# Interface swaps in a nanobody designed against UvrC

The target is UvrABC system protein C from Gammaproteobacteria.

Target sequence, possibly a single domain: MSDQFDAKAFLKTVTSQPGVYRMYDAGGTVIYVGKAKDLKKRLSSYFRSNLASRKTEALVAQIQQLM

Starting nanobody, numbered sequentially like the target: EVQLVESGGGVVQPGGSLRLSCAASGFTSSIYVDYWYRQAAGIERELIASINILGSTSYVDSVKGRFTISRDNSENTMYLQMNSLRAEDTGLYYCARFTLSRVSPLANIFDLRYYWGQGTLVTVSS

Co-folded model of the target and the binder:
């Protein structure tokens, strides 16, 4: 058995229920708090390997702006 | 203590090859995507490659076919194999990790964080 983190098992614990996520800058400050009606779907979209994900790109830009 | 450390940068001739390493330590149970970025003088930092926790990879067009991102989970290290290097590949190369961590087992609350290495310099010159 692998001793490494099991991403599939982790994702199964993230329900399709409403939930909250918090985004942090490099200094440890929360820069964005989001809500989603289907948290599993929302969070999974951030972790696709596709570099063309517009949501991930937007979040990186917000971190750089430090609004 | 959470840490990303790049190594393997150096000076190489055009057409040459170089392998960069990014050692990860101190990370706890989380989902993540690992990235390589690069920054040349006078240019904004450019995302060039990604590999997710399941091993799926993606590349920007300018490096496709020349660069390969990979990861050795037993060593907690990811790599960037760079082949057919060109002068325009010169720059400071950063690894980064974007993580998802559960805040509480009793609530549907999660933290999303970027972590950055300090960079390793790659110079392609004759």
């Amino acid at each position: 058995m692998s001793d490494q983190f099991d991403a599939k098992a982790f994702l199964k614990t993230v329900t399709s229920q409403p939930g909250v996520y918090r985004m942090y800058d490099a200094g440890g400050t929360v820069i964005y708090v989001g809500k989603a009606k289907d948290l599993k779907k929302r969070l999974s979209s951030y972790f696709r390997s596709n570099l063309a994900s517009r949501k991930t790109e937007a979040l990186v830009a917000q971190i750089q702006q430090l609004m | 203590e959470v840490q990303l450390v790049e190594s393997g940068g150096g000076v190489v001739q055009p057409g040459g090859s170089l392998r960069l390493s990014c050692a990860a330590s101190g990370f706890t149970s989380s989902i993540y995507v690992d990235y390589w970025y690069r920054q040349a003088a006078g240019i904004e930092r450019e995302l060039i490659a990604s590999i997710n926790i399941l091993g799926s990879t993606s590349y920007v067009d300018s490096v496709k076919g020349r660069f390969t991102i990979s990861r050795d989970n037993s060593e907690n290290t990811m790599y960037l194999q760079m082949n057919s290097l060109r002068a325009e590949d010169t720059g400071l190369y950063y690894c980064a990790r974007f993580t998802l961590s559960r805040v509480s087992p009793l609530a549907n609350i999660f933290d999303l964080r970027y972590y950055w290495g300090q960079g390793t310099l790659v110079t392609v010159s004759s």

Every structure and binding outcome here comes from prediction, not measurement.

(1) The first mutant combines p.Asn52Leu, p.Ser56Leu, p.Thr99Tyr and p.Asp111Leu. In CDR3, Asp111 forms a salt bridge with target Arg22 and a hydrogen bond with target Tyr24; the other three make only glancing contacts. The swaps make predicted binding weaker. No reliable pose emerges, but leucine cannot reproduce aspartate's polar bonds, which may contribute.

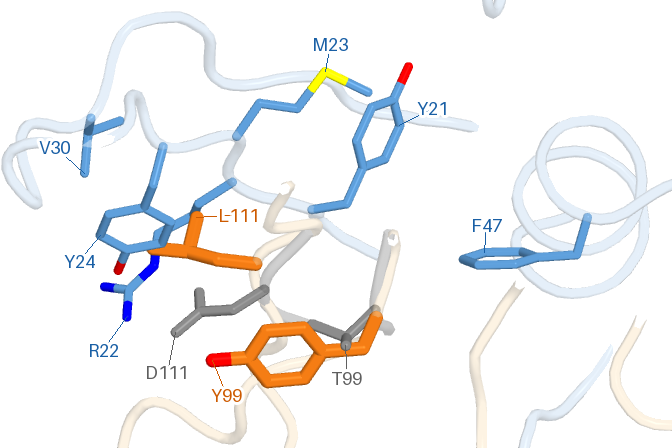
Swaps p.Asp111Leu and p.Thr99Tyr, overlaid on the earlier pose, with old side chains gray, new ones orange and target residues, including Arg22, Tyr24 and Phe47, blue. These views use one predicted model apiece and draw its polar contacts as dashes; the description keeps to bonds found in a majority of the models.

(2) This mutant carries p.Tyr32His, p.Ser58Phe, p.Arg102Trp and p.Asn108Gly. Binder Tyr32 grazes target Phe47, while Ser58, Arg102 and Asn108 hydrogen-bond to target loops, including at Ser49, Thr13 and Pro18, respectively. Predicted affinity for this set is compromised. The pose is uncertain, though the loss of polar side chains is a plausible cause.

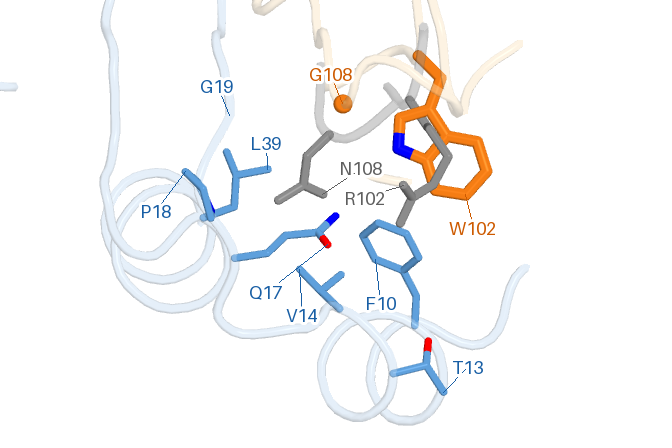
Swaps p.Asn108Gly and p.Arg102Trp with target Thr13, Gln17 and Pro18.

(3) The swaps are p.Val33Ala, p.Ser58Asp, p.Ile109Glu and p.Tyr114Phe. On the target, Val33 meets Phe47, Ser58 bonds to Ser49 and Leu51, Ile109 brushes Val20, and Tyr114 rests against Val60 and Ile63. With these swaps, predicted binding improves, and the mutant becomes the working design. Phe114 keeps its nonpolar partners without a hydroxyl, Asp58 meets target Asn50, and binder Ile53 gains target Phe47. No single swap can be credited.

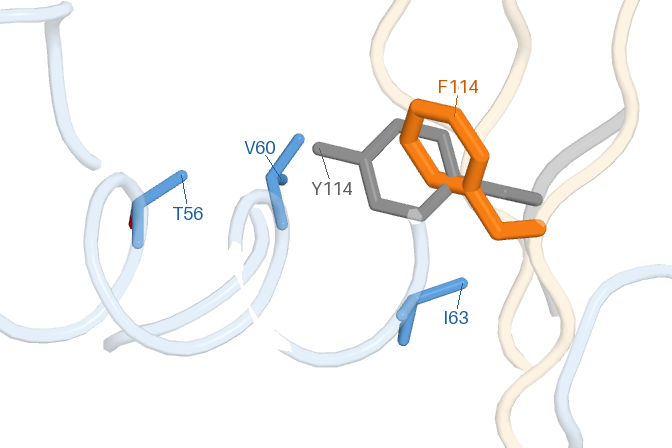
Swap p.Tyr114Phe with target Thr56, Val60 and Ile63.

(4) This mutant combines p.Ser30Trp, p.Ser101Trp, p.Glu109Tyr and p.Leu112Trp. Only Leu112, in CDR3, is closely engaged, lying among target Tyr21, Met23, Leu43, Tyr46 and Phe47. The computed effect is strongly unfavorable for binding. The binder cannot be placed reliably; tryptophan may be too large for the leucine's pocket.

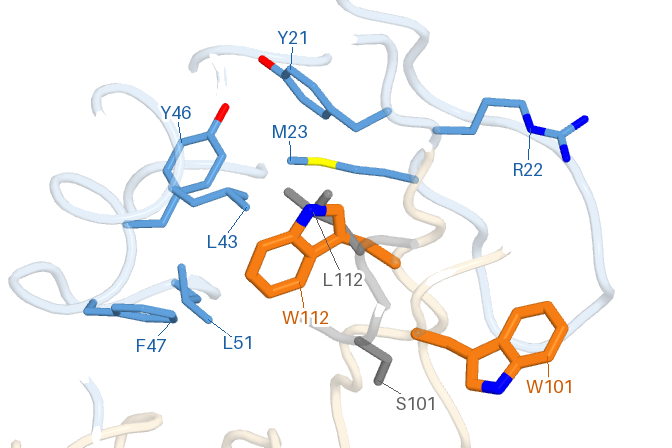
Swaps p.Leu112Trp and p.Ser101Trp with target Tyr21, Met23, Tyr46 and Phe47.

(5) Next come p.Tyr59Phe, p.Arg102Tyr, p.Asn108Val and p.Leu112Asn. Tyr59 has no stable contact, Arg102 and Asn108 bond along target Thr13 to Val20, and Leu112 fills its pocket. The model suggests that these swaps leave affinity far lower than before. No dependable pose results, but burying a polar amide in that hydrophobic pocket is probably costly.

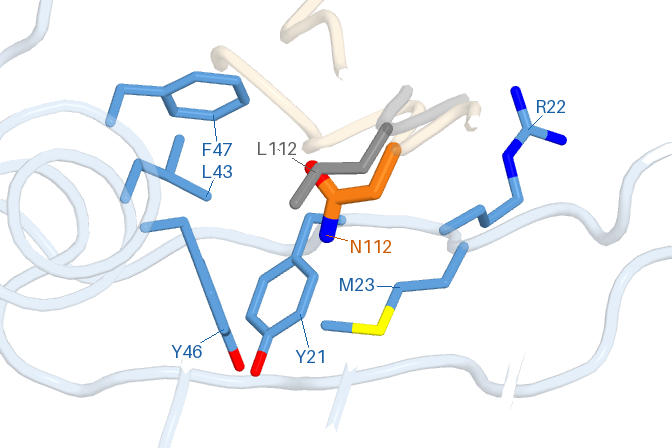
Swap p.Leu112Asn, overlaid on the earlier pose, with target Tyr21, Met23 and Phe47.

(6) This mutant pairs p.Ile31Phe in CDR1 with p.Leu54Phe in CDR2. Ile31 contacts target Ala7, Phe10 and Leu11, and Leu54 contacts target Lys8 and Arg48. The pair makes predicted binding stronger and is carried forward. Phe31 adds target Phe47, while Phe54 lies against target Ala7, Lys8 and Leu11. Together the rings probably cover this largely nonpolar helix face more fully.

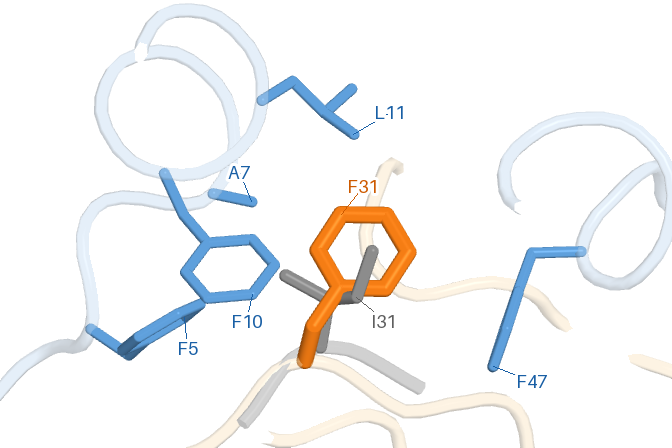
Swap p.Ile31Phe with target Ala7, Phe10, Leu11 and Phe47.

(7) The swaps are p.Phe31Ile, p.Ala33Asp, p.Ala107Leu and p.Asn108Arg. Phe31 spans the target's first helix and Phe47, which Ala33 grazes; Ala107 has no steady partner, and Asn108 bonds to target Pro18 and Val20. Predicted affinity for this combination is compromised. Arg108 keeps those bonds, but Ile31 loses target Phe47 and Asp33 presses against it. A carboxylate is probably a poor neighbor for that ring.

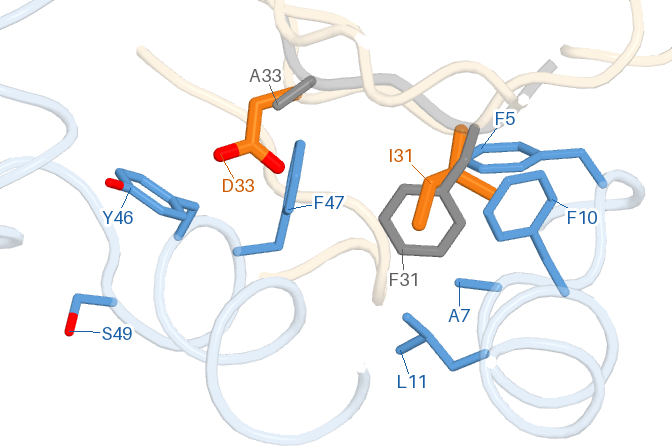
Swaps p.Phe31Ile and p.Ala33Asp with target Phe10, Leu11 and Phe47.

(8) This mutant carries p.Phe54Leu, p.Asp58Ser, p.Asn108Leu and p.Glu109Val. Phe54 covers the target's first helix, Asp58 and Asn108 bond to its backbone, and Glu109 contacts its Val20. With these swaps, predicted binding weakens sharply. The pose is unresolved; undoing two retained swaps and removing the Asn108 amide could each matter.

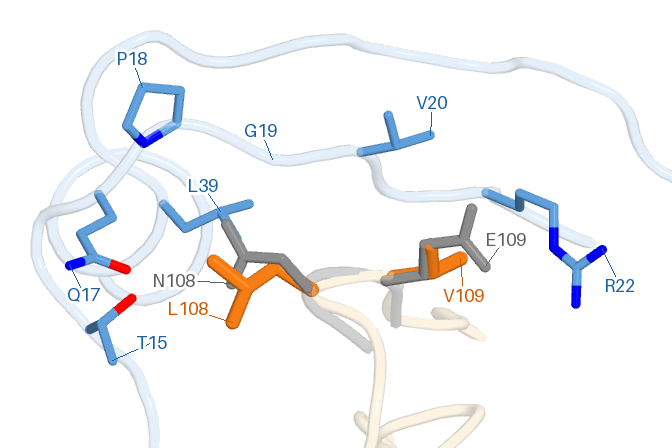
Swaps p.Asn108Leu and p.Glu109Val with target Pro18, Val20 and Arg22.

(9) The lone swap p.Ile53Pro changes a CDR2 residue that touches target Ala7. Its computed effect is favorable for binding, and it joins the working design. Pro53 sits against target Phe47 instead. Proline's ring suits an aromatic partner and may also stiffen the loop.

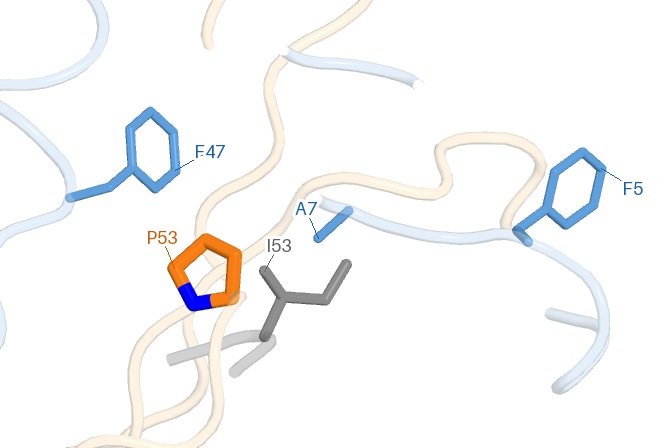
Swap p.Ile53Pro with target Phe5, Ala7 and Phe47.

(10) This mutant pairs p.Thr99Phe with p.Phe110Leu in CDR3. Thr99 skims target Phe47, and Phe110 sits among target Phe10, Val14, Leu39 and Leu43. The model suggests that the pair leaves affinity about where it was, and neither is kept. Phe99 remains peripheral. Leu110 retains both target leucines and the backbone bonds to target Val20 and Arg22, which apparently suffices.

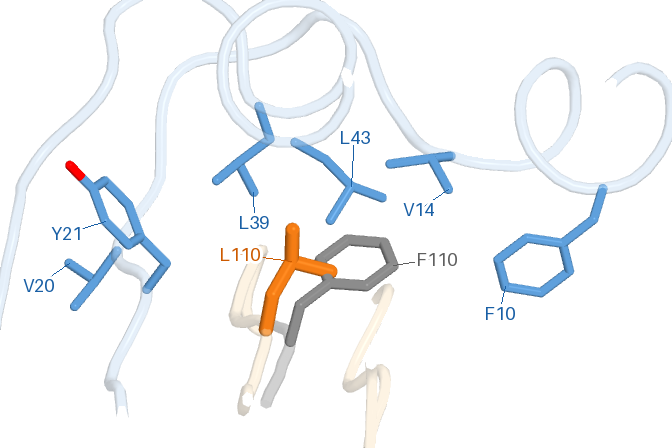
Swap p.Phe110Leu with target Phe10, Val14, Leu39 and Leu43.

(11) The swap p.Leu100Ile alters a CDR3 residue lying against target Phe10, Leu43 and Phe47. It makes predicted binding much weaker. Ile100 keeps the same partners, while CDR2 loses contacts with target Ser49 and Leu51. Branching nearer the backbone may shift the fit, but the contacts do not fully explain so large a loss.

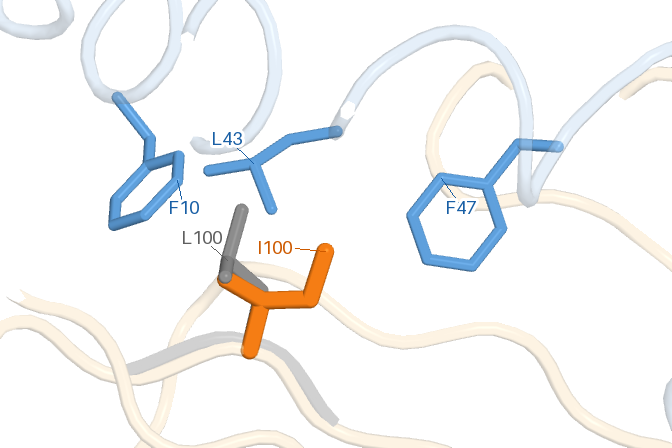
Swap p.Leu100Ile with target Phe10, Leu43 and Phe47.

(12) This mutant combines p.Ser29Leu and p.Leu112Tyr. Ser29 now has no lasting contact, whereas Leu112 sits among target Tyr21, Met23, Tyr46 and Phe47. Predicted affinity for the pair is severely compromised. No trustworthy pose is found; like tryptophan, tyrosine may overfill the pocket.

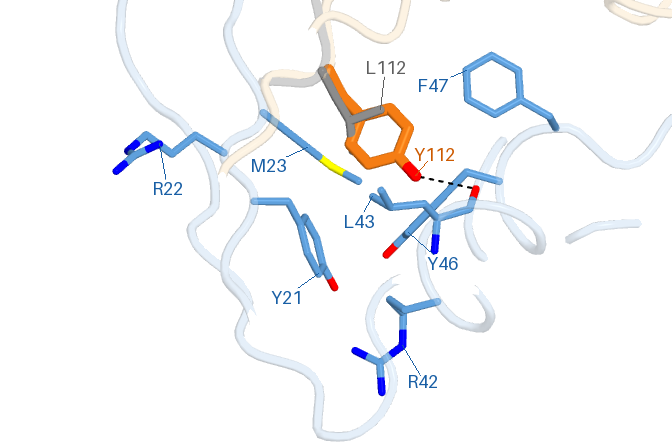
Swap p.Leu112Tyr with target Tyr21, Met23, Tyr46 and Phe47.

(13) The swaps are p.Ser30Ile, p.Ser50Lys, p.Phe98Tyr and p.Phe110Met. Ser30 skims the target's first helix, Ser50 engages target Ser49 and Leu51, Phe98 meets target Phe47, and Phe110 occupies its hydrophobic site. With these swaps, predicted binding weakens greatly. Without a credible pose the cause stays open, though added charge or polarity beside nonpolar residues may contribute.

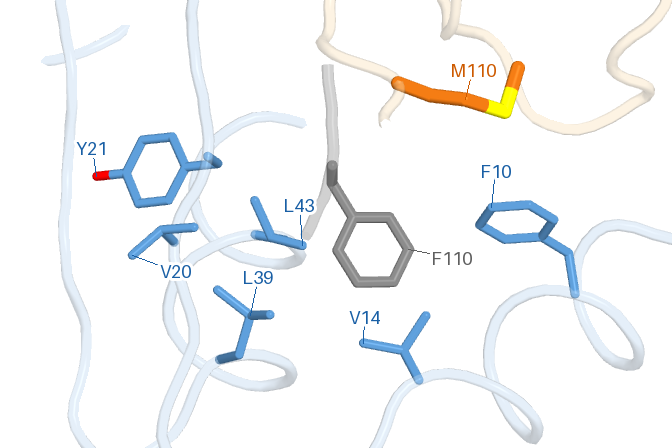
Swap p.Phe110Met, overlaid on the earlier pose, with target Val14, Leu39 and Leu43.

(14) The swap p.Glu109Ser replaces a CDR3 residue that touches target Val20 and forms a salt bridge with target Arg22. Its computed effect is roughly neutral for binding, and the working design keeps glutamate. Ser109 loses the bridge and only brushes target Val20, suggesting that this charge pair adds little.

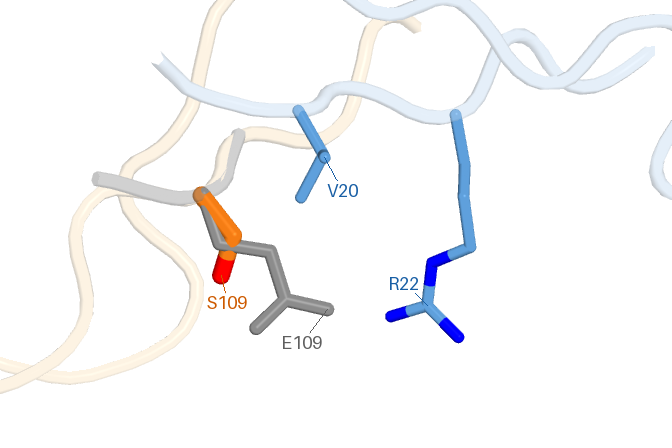
Swap p.Glu109Ser with target Val20 and Arg22.

(15) This mutant carries p.Ala33Thr, p.Ala107Pro, p.Asn108Arg and p.Glu109Ile. Ala33 contacts target Phe47, Ala107 is unengaged, Asn108 bonds along target Thr15 to Val20, and Glu109 pairs with target Arg22. The model suggests that the swaps leave affinity higher than before, and all four are retained. Arg108 lies along target Gln17 and hydrogen-bonds to it, while the other three touch only lightly. Pro107 may preshape CDR3. Arg108 also appears in mutant 7, so its value probably depends on the accompanying swaps.

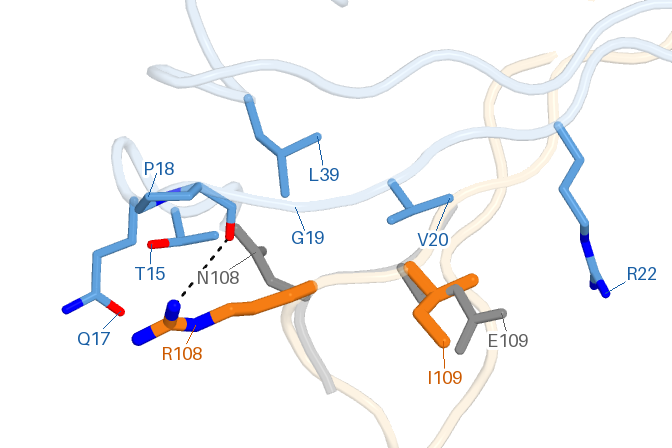
Swaps p.Asn108Arg and p.Glu109Ile with target Gln17, Pro18, Val20 and Arg22.

(16) The swaps are p.Tyr32Phe, p.Ser56Leu, p.Thr99Leu and p.Arg108Val. Arg108 bonds to target Gln17, Pro18 and Val20; the others make marginal contacts. The set makes predicted binding weaker. Val108 keeps the backbone bond to target Val20 and meets target Leu39 but loses the other bonds, the likeliest cost.

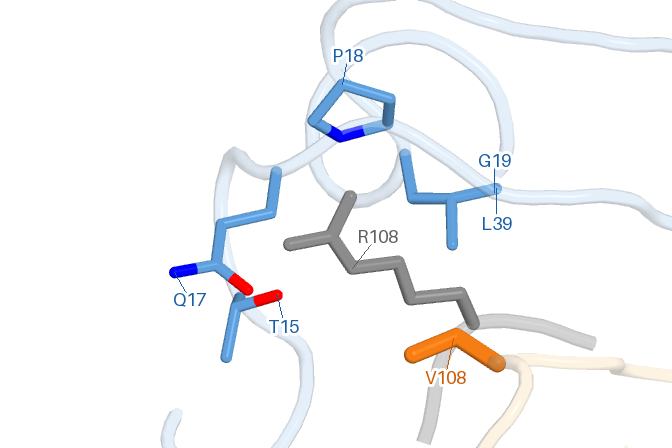
Swap p.Arg108Val with target Gln17, Pro18 and Leu39.

(17) The single swap p.Phe110Ser replaces the ring lying against target Val14, Leu39 and Leu43. Predicted affinity for this mutant is heavily compromised. No convincing pose remains. Since leucine is tolerated here, serine is probably too small and polar for the site.

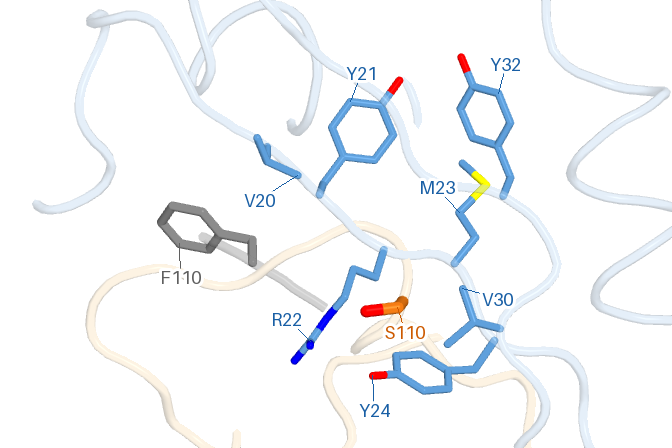
Swap p.Phe110Ser, overlaid on the earlier pose, with target Val20, Tyr21 and Arg22.

(18) This mutant combines p.Phe31Trp, p.Ser50Trp, p.Phe54Asn and p.Ser56Tyr. Both phenylalanines cover the target's first helix, Ser50 contacts target Leu51, and Ser56 grazes target Ser49. With these swaps, predicted binding weakens drastically. Trp31 keeps its partners, but Asn54 largely leaves the helix, and binder Asp58 loses target Leu51. Reduced nonpolar cover and crowding by Trp50 are plausible causes.

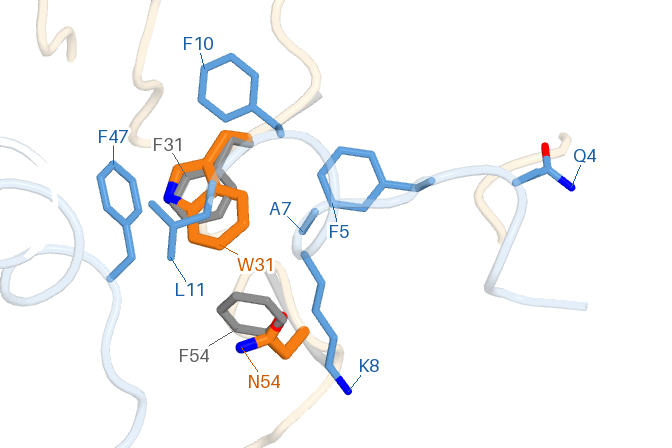
Swaps p.Phe31Trp and p.Phe54Asn with target Ala7, Lys8, Leu11 and Phe47.

The best design is mutant 15, which also inherits swaps from mutants 3, 6 and 9. It differs from the start by p.Ile31Phe, p.Val33Thr, p.Ile53Pro, p.Leu54Phe, p.Ser58Asp, p.Ala107Pro, p.Asn108Arg, p.Ile109Glu reverted to isoleucine, and p.Tyr114Phe, eight net changes in all. Its predicted binding is far better than the starting nanobody's, with moderate confidence in the modelled interface.

Final sequence: EVQLVESGGGVVQPGGSLRLSCAASGFTSSFYTDYWYRQAAGIERELIASINPFGSTDYVDSVKGRFTISRDNSENTMYLQMNSLRAEDTGLYYCARFTLSRVSPLPRIFDLRFYWGQGTLVTVSS

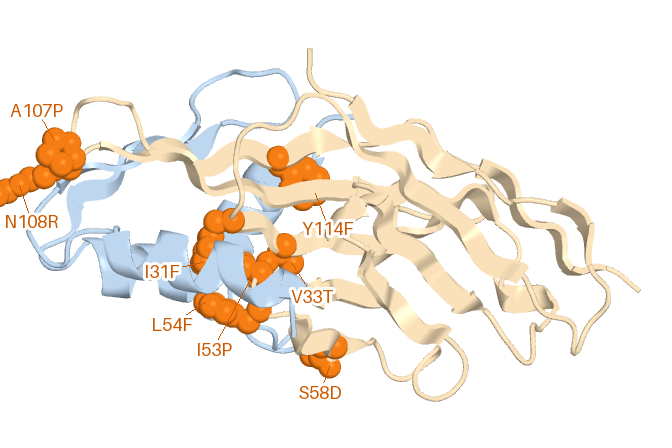
The final complex, with the target pale blue, the binder pale orange and side chains that differ from the start as orange spheres.

The predictions favor a CDR3 whose backbone at 108, 110 and 112 pairs with the target strand from Val20 to Tyr24. Its hydrophobic anchors are leucine at 100 and 112 and phenylalanine or leucine at 110. Around them, the favored designs place Phe31 and Phe54 on the target's first helix and Pro53 against target Phe47. They also keep arginine or asparagine at 108, Asp111 opposite target Arg22, and Asp58 beside target Leu51, although these preferences come from combined swaps. Binder position 109 appears permissive. The predictions argue most directly against isoleucine at 100 and serine at 110, and less directly against aromatic or polar residues at 112 and nonpolar ones at 108.